# Designing a minibinder against a Nevskiaceae monooxygenase

The target is the antibiotic biosynthesis monooxygenase from Nevskiaceae.

Target sequence: MSTTTRTGFAVVYQWRLKPGMEEQFRQAWEELTAILLATRGARGSRLHRTDNGHFVAYAQWPDQQTWERSCALHELDEKLSRRMLEAVEETWSPMLLTTVSDCLIPEHARHDRPDDTTH

Starting binder sequence: HVAGSDEAYEEIKALIEELISRFENGEYGKKVIKLAHKIVSKLDKPIDKLEAAIADPNTSDELRKKAKKALRKQKRLAQHFFDVAIAYFFNV

Structure prediction before any mutation:
Amino acid sequence: MSTTTRTGFAVVYQWRLKPGMEEQFRQAWEELTAILLATRGARGSRLHRTDNGHFVAYAQWPDQQTWERSCALHELDEKLSRRMLEAVEETWSPMLLTTVSDCLIPEHARHDRPDDTTH
Amino acid sequence: HVAGSDEAYEEIKALIEELISRFENGEYGKKVIKLAHKIVSKLDKPIDKLEAAIADPNTSDELRKKAKKALRKQKRLAQHFFDVAIAYFFNV
């Protein structure tokens, strides 16, 4: 019942990529994400592939206003944008999310597992 | 030549404005990405022509100066397009 009200913002992006261009997209996506983390206030992002082969990013931001300011800024690397766009065949509108509850287990809280050795 | 680059500039600018309008109306999918690819396909030729005119030793000083101004303008338009693409497609 009692939970701290959390204000967190996330955006979900979805793309269908040209066959064979997935690695090009992933590399440019990682470089762009690093810039957003370093300069635009982003709080991290994770890139996923769906069962039907689409790509989905879950991107965390402090709030919607910070994300909107990043969208409005200029002078991002044209080369990165060009490489990402080259790989895309179809886009979806981004889904804007306000975090209501967070039950994720932080990765650093997980204990080490026994080492699995392939024979 | 410089006059041809002004036509290319206005054509590309109009396509970028159309792309932004589609995004503002919530249009995503194959059509907006095809429009984005169309814009990309038009970016390099005007820049290449202006760079060739600047490099040509037969270009007059007056024409070279005009071509340099046009080149800066064309490059800013290209940057504007890629800022738009990141803003709507990729601001992860």

Nothing here is measured in an experiment: all structures and effects on binding are computed predictions.

## Round 1

Q: What happens when the starting binder, our first reference, takes G29S, I33V and F90R?

A: It ranks lower. Binder G29 hydrogen-bonds to target T91, which serine only grazes, while V33 in helix 2 shifts away from target L85. In the binder's tail, F90 rests against target W15, F25, M84, L85 and V88; arginine leaves this hydrophobic patch and approaches the like-charged target R40. Any of the three could contribute to the loss.

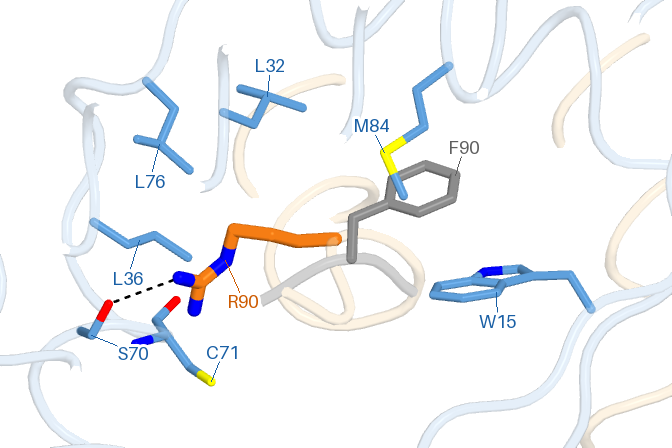
F90R, with the old side chain gray, the new one orange and target residues, including W15, L76 and M84, blue. Dashes in these pictures mark polar contacts in a single prediction; some don't hold up in repeat predictions, and the text doesn't count them.

## Round 2

Q: Does R76K, in the binder's helix 3, make a difference?

A: It is predicted to be neutral, so the reference stays. The positive charge is preserved, and neither side chain makes lasting contact with the target.

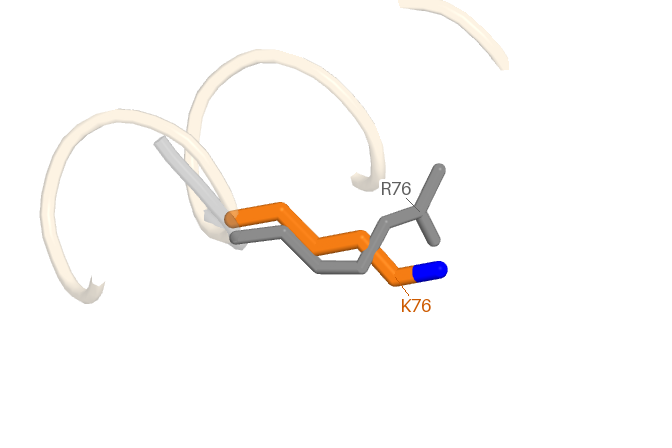
R76K, with no target residue near enough to draw.

## Round 3

Q: How does the binder fare with L43E in helix 2 and N91H and V92I in the tail?

A: It underperforms badly in silico. Binder N91 hydrogen-bonds to target Y13, W67 and S70, whereas histidine simply leans on target W29. Binder V92 nestles among target Y13, W15 and W29, but isoleucine makes only glancing contacts. L43E removes a faint touch on target R82. A poorly seated tail is a plausible cause, though no replacement is isolated.

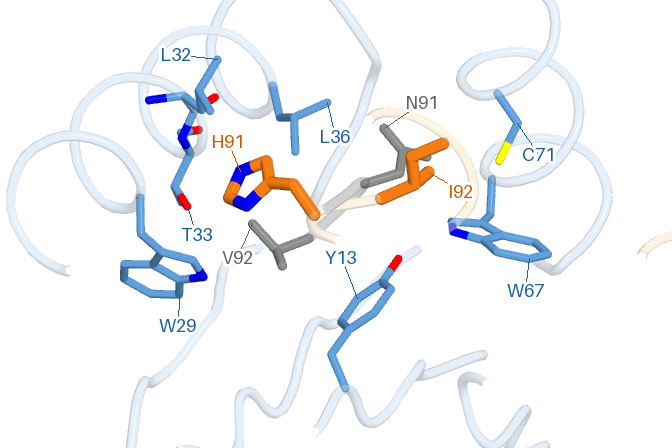
N91H and V92I near target Y13, W29 and W67.

## Round 4

Q: What about I33H on its own?

A: The variant is predicted to bind far more weakly. Binder I33 lies against target L85, V88 and E89. Histidine keeps the first two contacts and hydrogen-bonds to target T91 and the V88 backbone, but hydrogen bonds from binder G29 to target T91 and binder D83 to target H74 disappear. A polar ring may fit this largely hydrophobic spot poorly despite its new bonds.

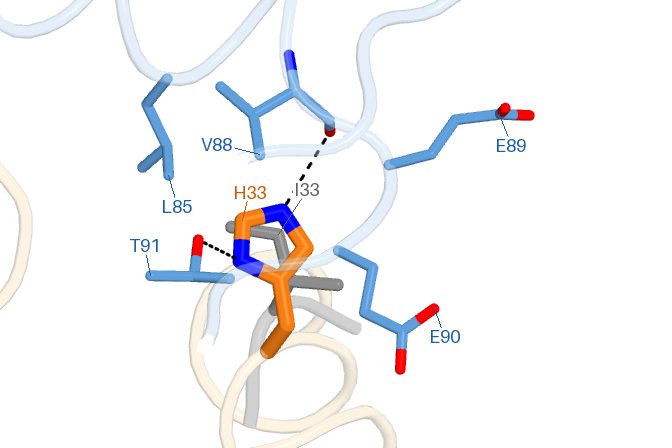
I33H beside target L85, V88 and T91.

## Round 5

Q: What does Y28L do in the binder loop before helix 2?

A: It is predicted to be strongly deleterious. Tyrosine spans target T91, W92, S93 and P94, while leucine reaches only W92. Neighbouring binder G29 also loses a hydrogen bond to target T91, suggesting that the broad ring helps position the loop.

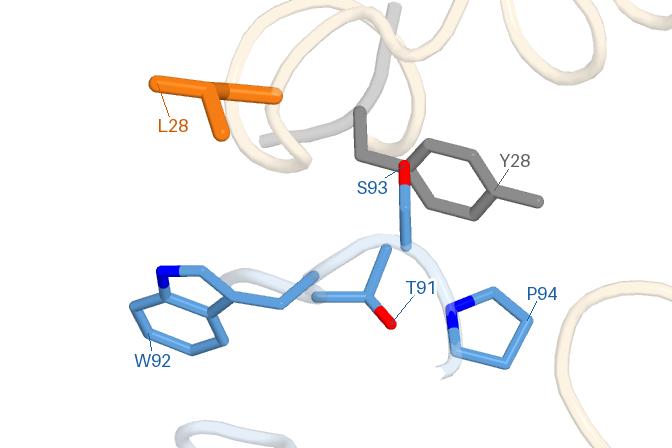
Y28L with target T91, W92, S93 and P94.

## Round 6

Q: Where does a binder with Y28M, V40I and F81L rank?

A: Lower, leaving the starting design as the reference. Methionine keeps tyrosine's contacts except target P94. In helix 2, binder I40 presses on target L85, which valine only brushes, but in helix 3, F81L gives up contact with that same leucine. Losing either aromatic ring could explain the result.

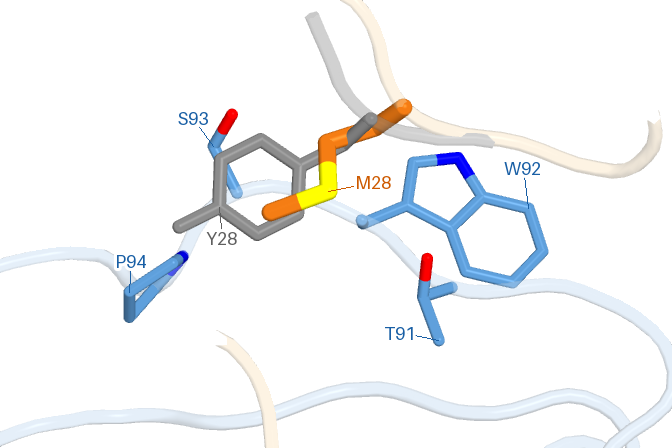
Y28M alongside target T91 through P94.

## Round 7

Q: What follows from D44N, Q79A and D83V together?

A: The design ranks far lower. In the reference, binder D44 in helix 2 forms a salt bridge with target R82. From helix 3, binder Q79 hydrogen-bonds to the target L76 backbone, and binder D83 to target H74 and the E75 backbone. The variant cannot be placed reliably on the target, so blaming the loss of these polar links is an inference.

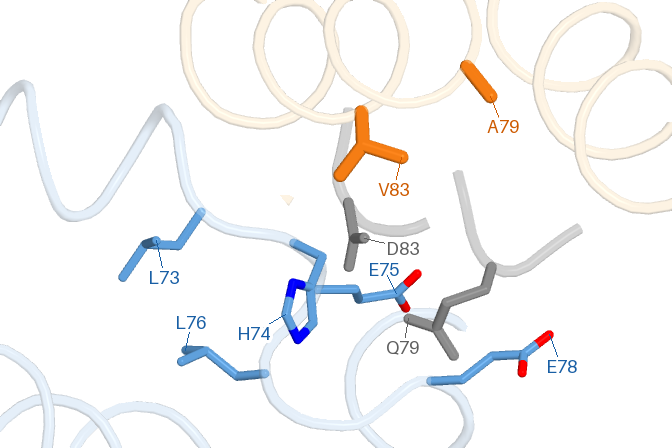
D83V and Q79A with target H74, E75 and L76.

## Round 8

Q: How do K49E, A78L and I86N change the prediction?

A: This design outperforms the reference in silico and replaces it, carrying all three forward. In helix 3, binder L78 reaches target E78, where alanine has no steady contact. Binder I86 touches target L32, L76 and S81, while asparagine lies against target E75. Binder position 49 stays off the interface, and binder N91 loses its hydrogen bonds to target W67. The added leucine contact may help, but the credit cannot be assigned.

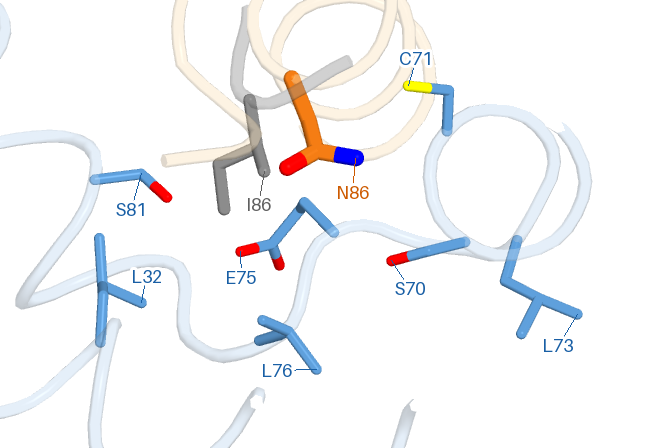
I86N among target L32, E75, L76 and S81.

## Round 9

Q: What is the effect of V40L in helix 2?

A: It ranks about level with the reference and is not kept. Leucine, like valine, only skims target R82 and L85, so the extra carbon appears to add little.

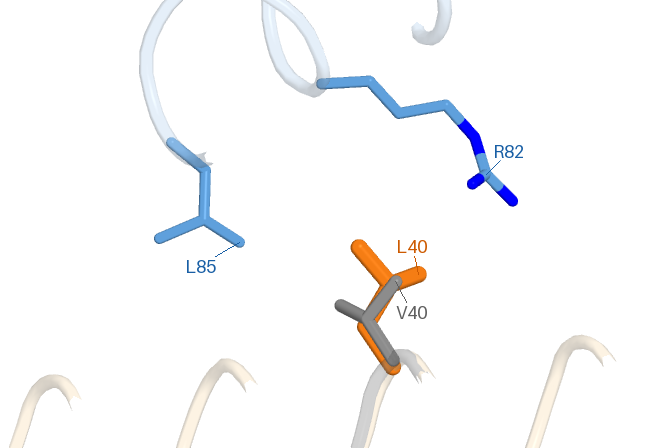
V40L facing target R82 and L85.

## Round 10

Q: What if the binder takes Q79Y, F90V and N91W?

A: Predicted binding is about the same, and the reference stands. Binder position 79 trades a hydrogen bond, here to target E75, for contact with target E78. Binder V90 loses phenylalanine's hold on target M84, L85 and V88. Binder W91 gives up hydrogen bonds to target Y13 and S70 for light touches on W15, W29 and M84. The contacts do not explain why these losses cost so little.

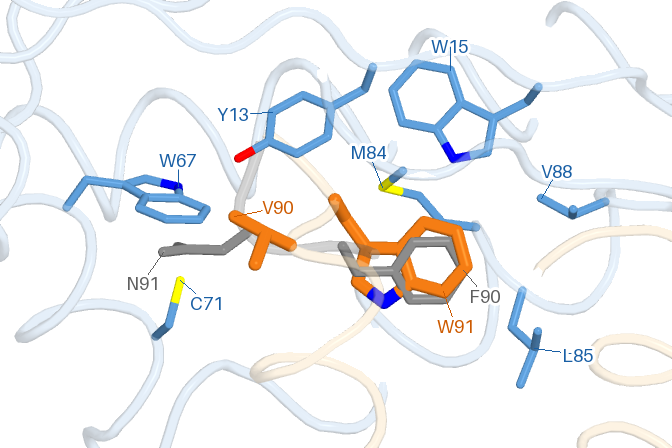
N91W and F90V near target Y13, W15, M84 and L85.

## Round 11

Q: How does the combination I33N, F89W and F90W perform?

A: It underperforms in silico. Binder I33 now lies along target V88 through T91, and asparagine offers only a hydrogen bond to the V88 backbone. At the end of helix 3, binder W89 exchanges contact with target L85 for hydrogen bonds to W15 and T91. Binder W90 keeps target M84 and L85, swapping V88 for S81. Lost hydrophobic packing at position 33 would agree with round 4, although the bulky tryptophans may contribute.

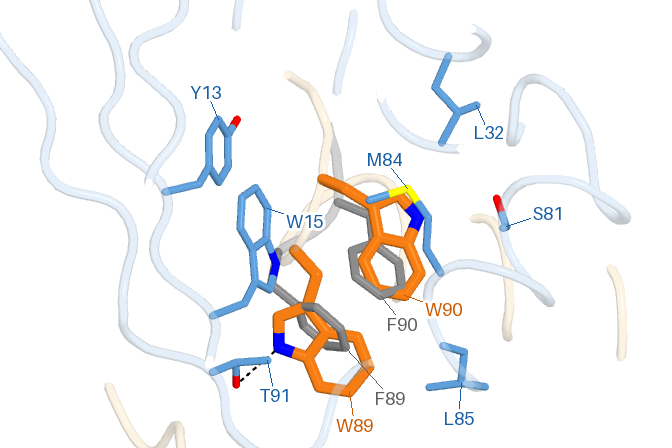
F90W and F89W with target W15, M84, L85 and T91.

## Round 12

Q: And with I33M, D83N and N91G?

A: The set is predicted to be neutral and is not adopted. Methionine preserves isoleucine's contacts with target V88 through T91. Binder N83 loses the hydrogen bond to target H74 but still touches it and bonds to the E75 backbone. Binder G91 replaces asparagine's links to target Y13, S70 and C71 with a backbone hydrogen bond to W29. A flexible hydrophobic chain seems acceptable at position 33, and a charge may be unnecessary at 83.

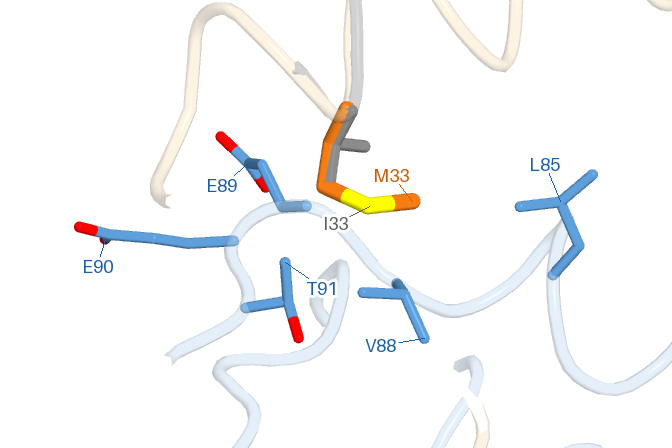
I33M beside target V88, E89, E90 and T91.

## Round 13

Q: What does the single replacement F89L bring?

A: The binder is predicted to bind more tightly and becomes the reference. Phenylalanine rests on target L85, whereas leucine sits against target T91 and makes a backbone hydrogen bond to W15. The tail gains too: binder N91 bonds to the target S70 backbone, and binder V92 contacts target Y13 and bonds through its backbone to S45. The smaller side chain probably lets the tail settle more closely.

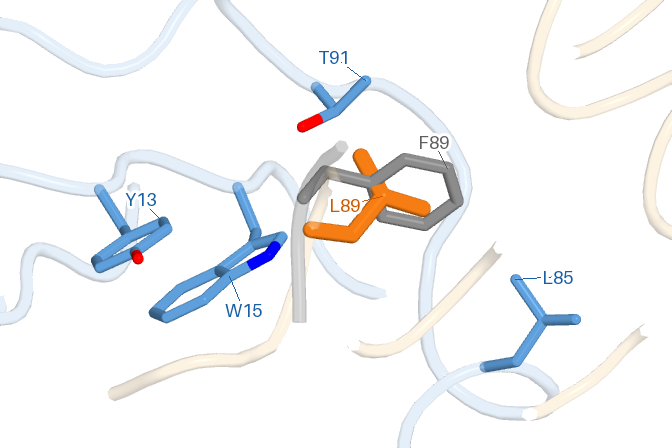
F89L among target Y13, W15, L85 and T91.

## Round 14

Q: What comes of I33F, H37N and F82S?

A: They are predicted to be highly deleterious. In the reference, binder I33 covers target V88 through T91, binder H37 in helix 2 hydrogen-bonds to the backbone of target L85 and V88, and binder F82 in helix 3 lies across target E78, S81 and R82. The variant's placement is too uncertain to give new contacts. Crowding at 33, shorter reach at 37 and lost surface at 82 are all possible causes.

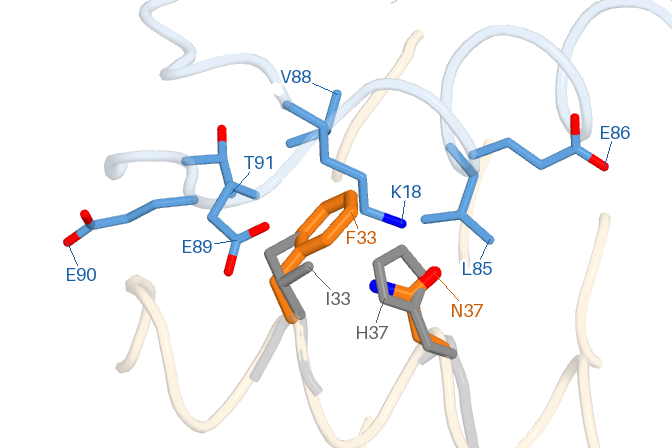
I33F and H37N with target L85, V88 and T91.

## Round 15

Q: How does V40L fare on the present reference?

A: The ranking again hardly moves, and valine stays. Leucine now makes firmer contact with target R82, but binder N91 loses its bond to the target S70 backbone. Extra bulk here seems to offer no net gain.

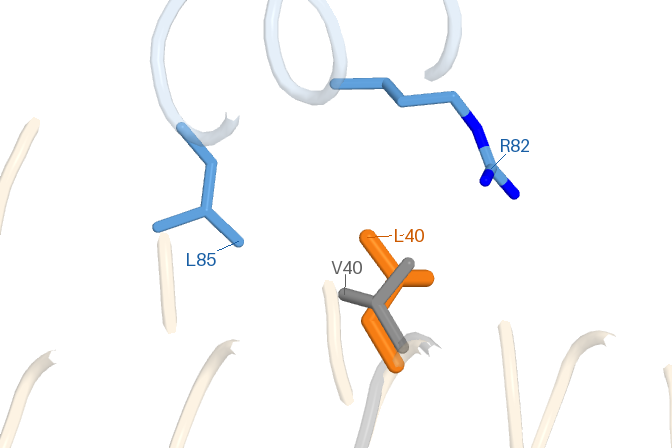
V40L next to target R82 and L85.

## Round 16

Q: Does E49D, in helix 2, alter anything?

A: Predicted binding is essentially unchanged, so glutamate remains. Both residues are acidic, and neither engages the target steadily.

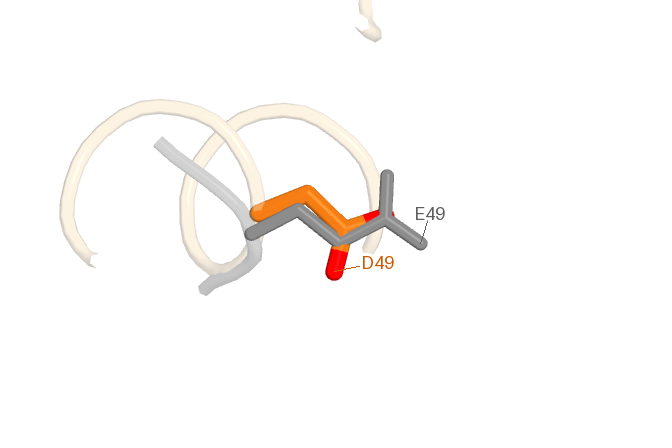
E49D, with no target residue within drawing range.

## Round 17

Q: What do N86I, L89M and V92N do together?

A: They match the reference in silico and are not kept. Binder I86 touches target L76 and S81 but lacks the hydrogen bond that asparagine now makes to S81. Binder M89 retains leucine's links to target W15 and T91. Binder N92 loses contact with target W15 and gains a hydrogen bond to T33. These exchanges may roughly cancel.

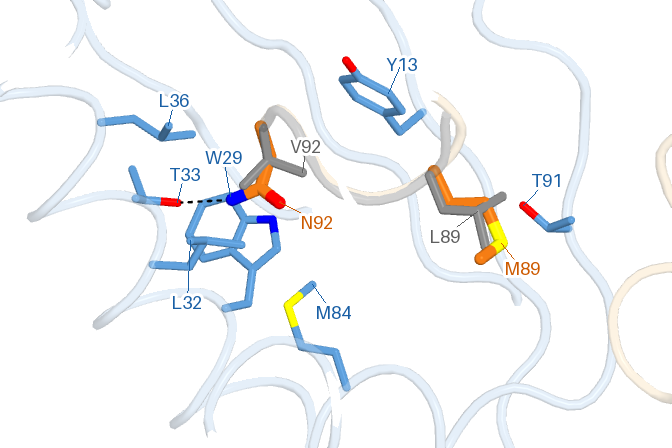
V92N and L89M near target Y13, W29, T33 and T91.

## What this target wants from a binder

The best design comes from round 13. It carries K49E, A78L, I86N and F89L, ranks far higher than the start, and has a confidently predicted interface.

Final sequence: HVAGSDEAYEEIKALIEELISRFENGEYGKKVIKLAHKIVSKLDKPIDELEAAIADPNTSDELRKKAKKALRKQKRLLQHFFDVANAYLFNV

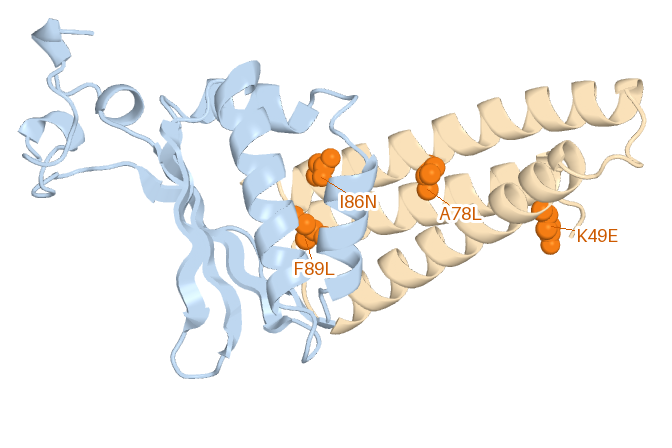
The final complex, with the target pale blue, the binder pale orange and side chains that differ from the start as orange spheres.

Along target V88 through P94, the predictions favor a broad aromatic side chain at binder position 28 and isoleucine or methionine at 33. The clearest things to avoid are Y28L and I33H, each strongly deleterious alone in the predictions. Binder G29 and H37 supply hydrogen bonds to the target backbone and seem worth keeping, though they are only changed in groups.

Across target H74 through L85, the favored design combines hydrophobic contacts from binder A36, F81 and F82 with the salt bridge from binder D44 and hydrogen bonds from binder Q79, D83 and N86. Changing 44, 79 and 83 together to less charged or nonpolar residues is strongly disfavored. The predicted benefit of binder E49, L78 and N86 belongs to the set.

Near target W15 and T91, the predictions favor leucine over phenylalanine at binder position 89, with methionine apparently tolerated. The binder's tail, positions 90 to 92, reaches the target's aromatic residues and accepts several replacements, although sets containing F90R, F90W, or N91H with V92I rank lower. Conservative replacements at binder positions 40, 49 and 76 offer no predicted gain.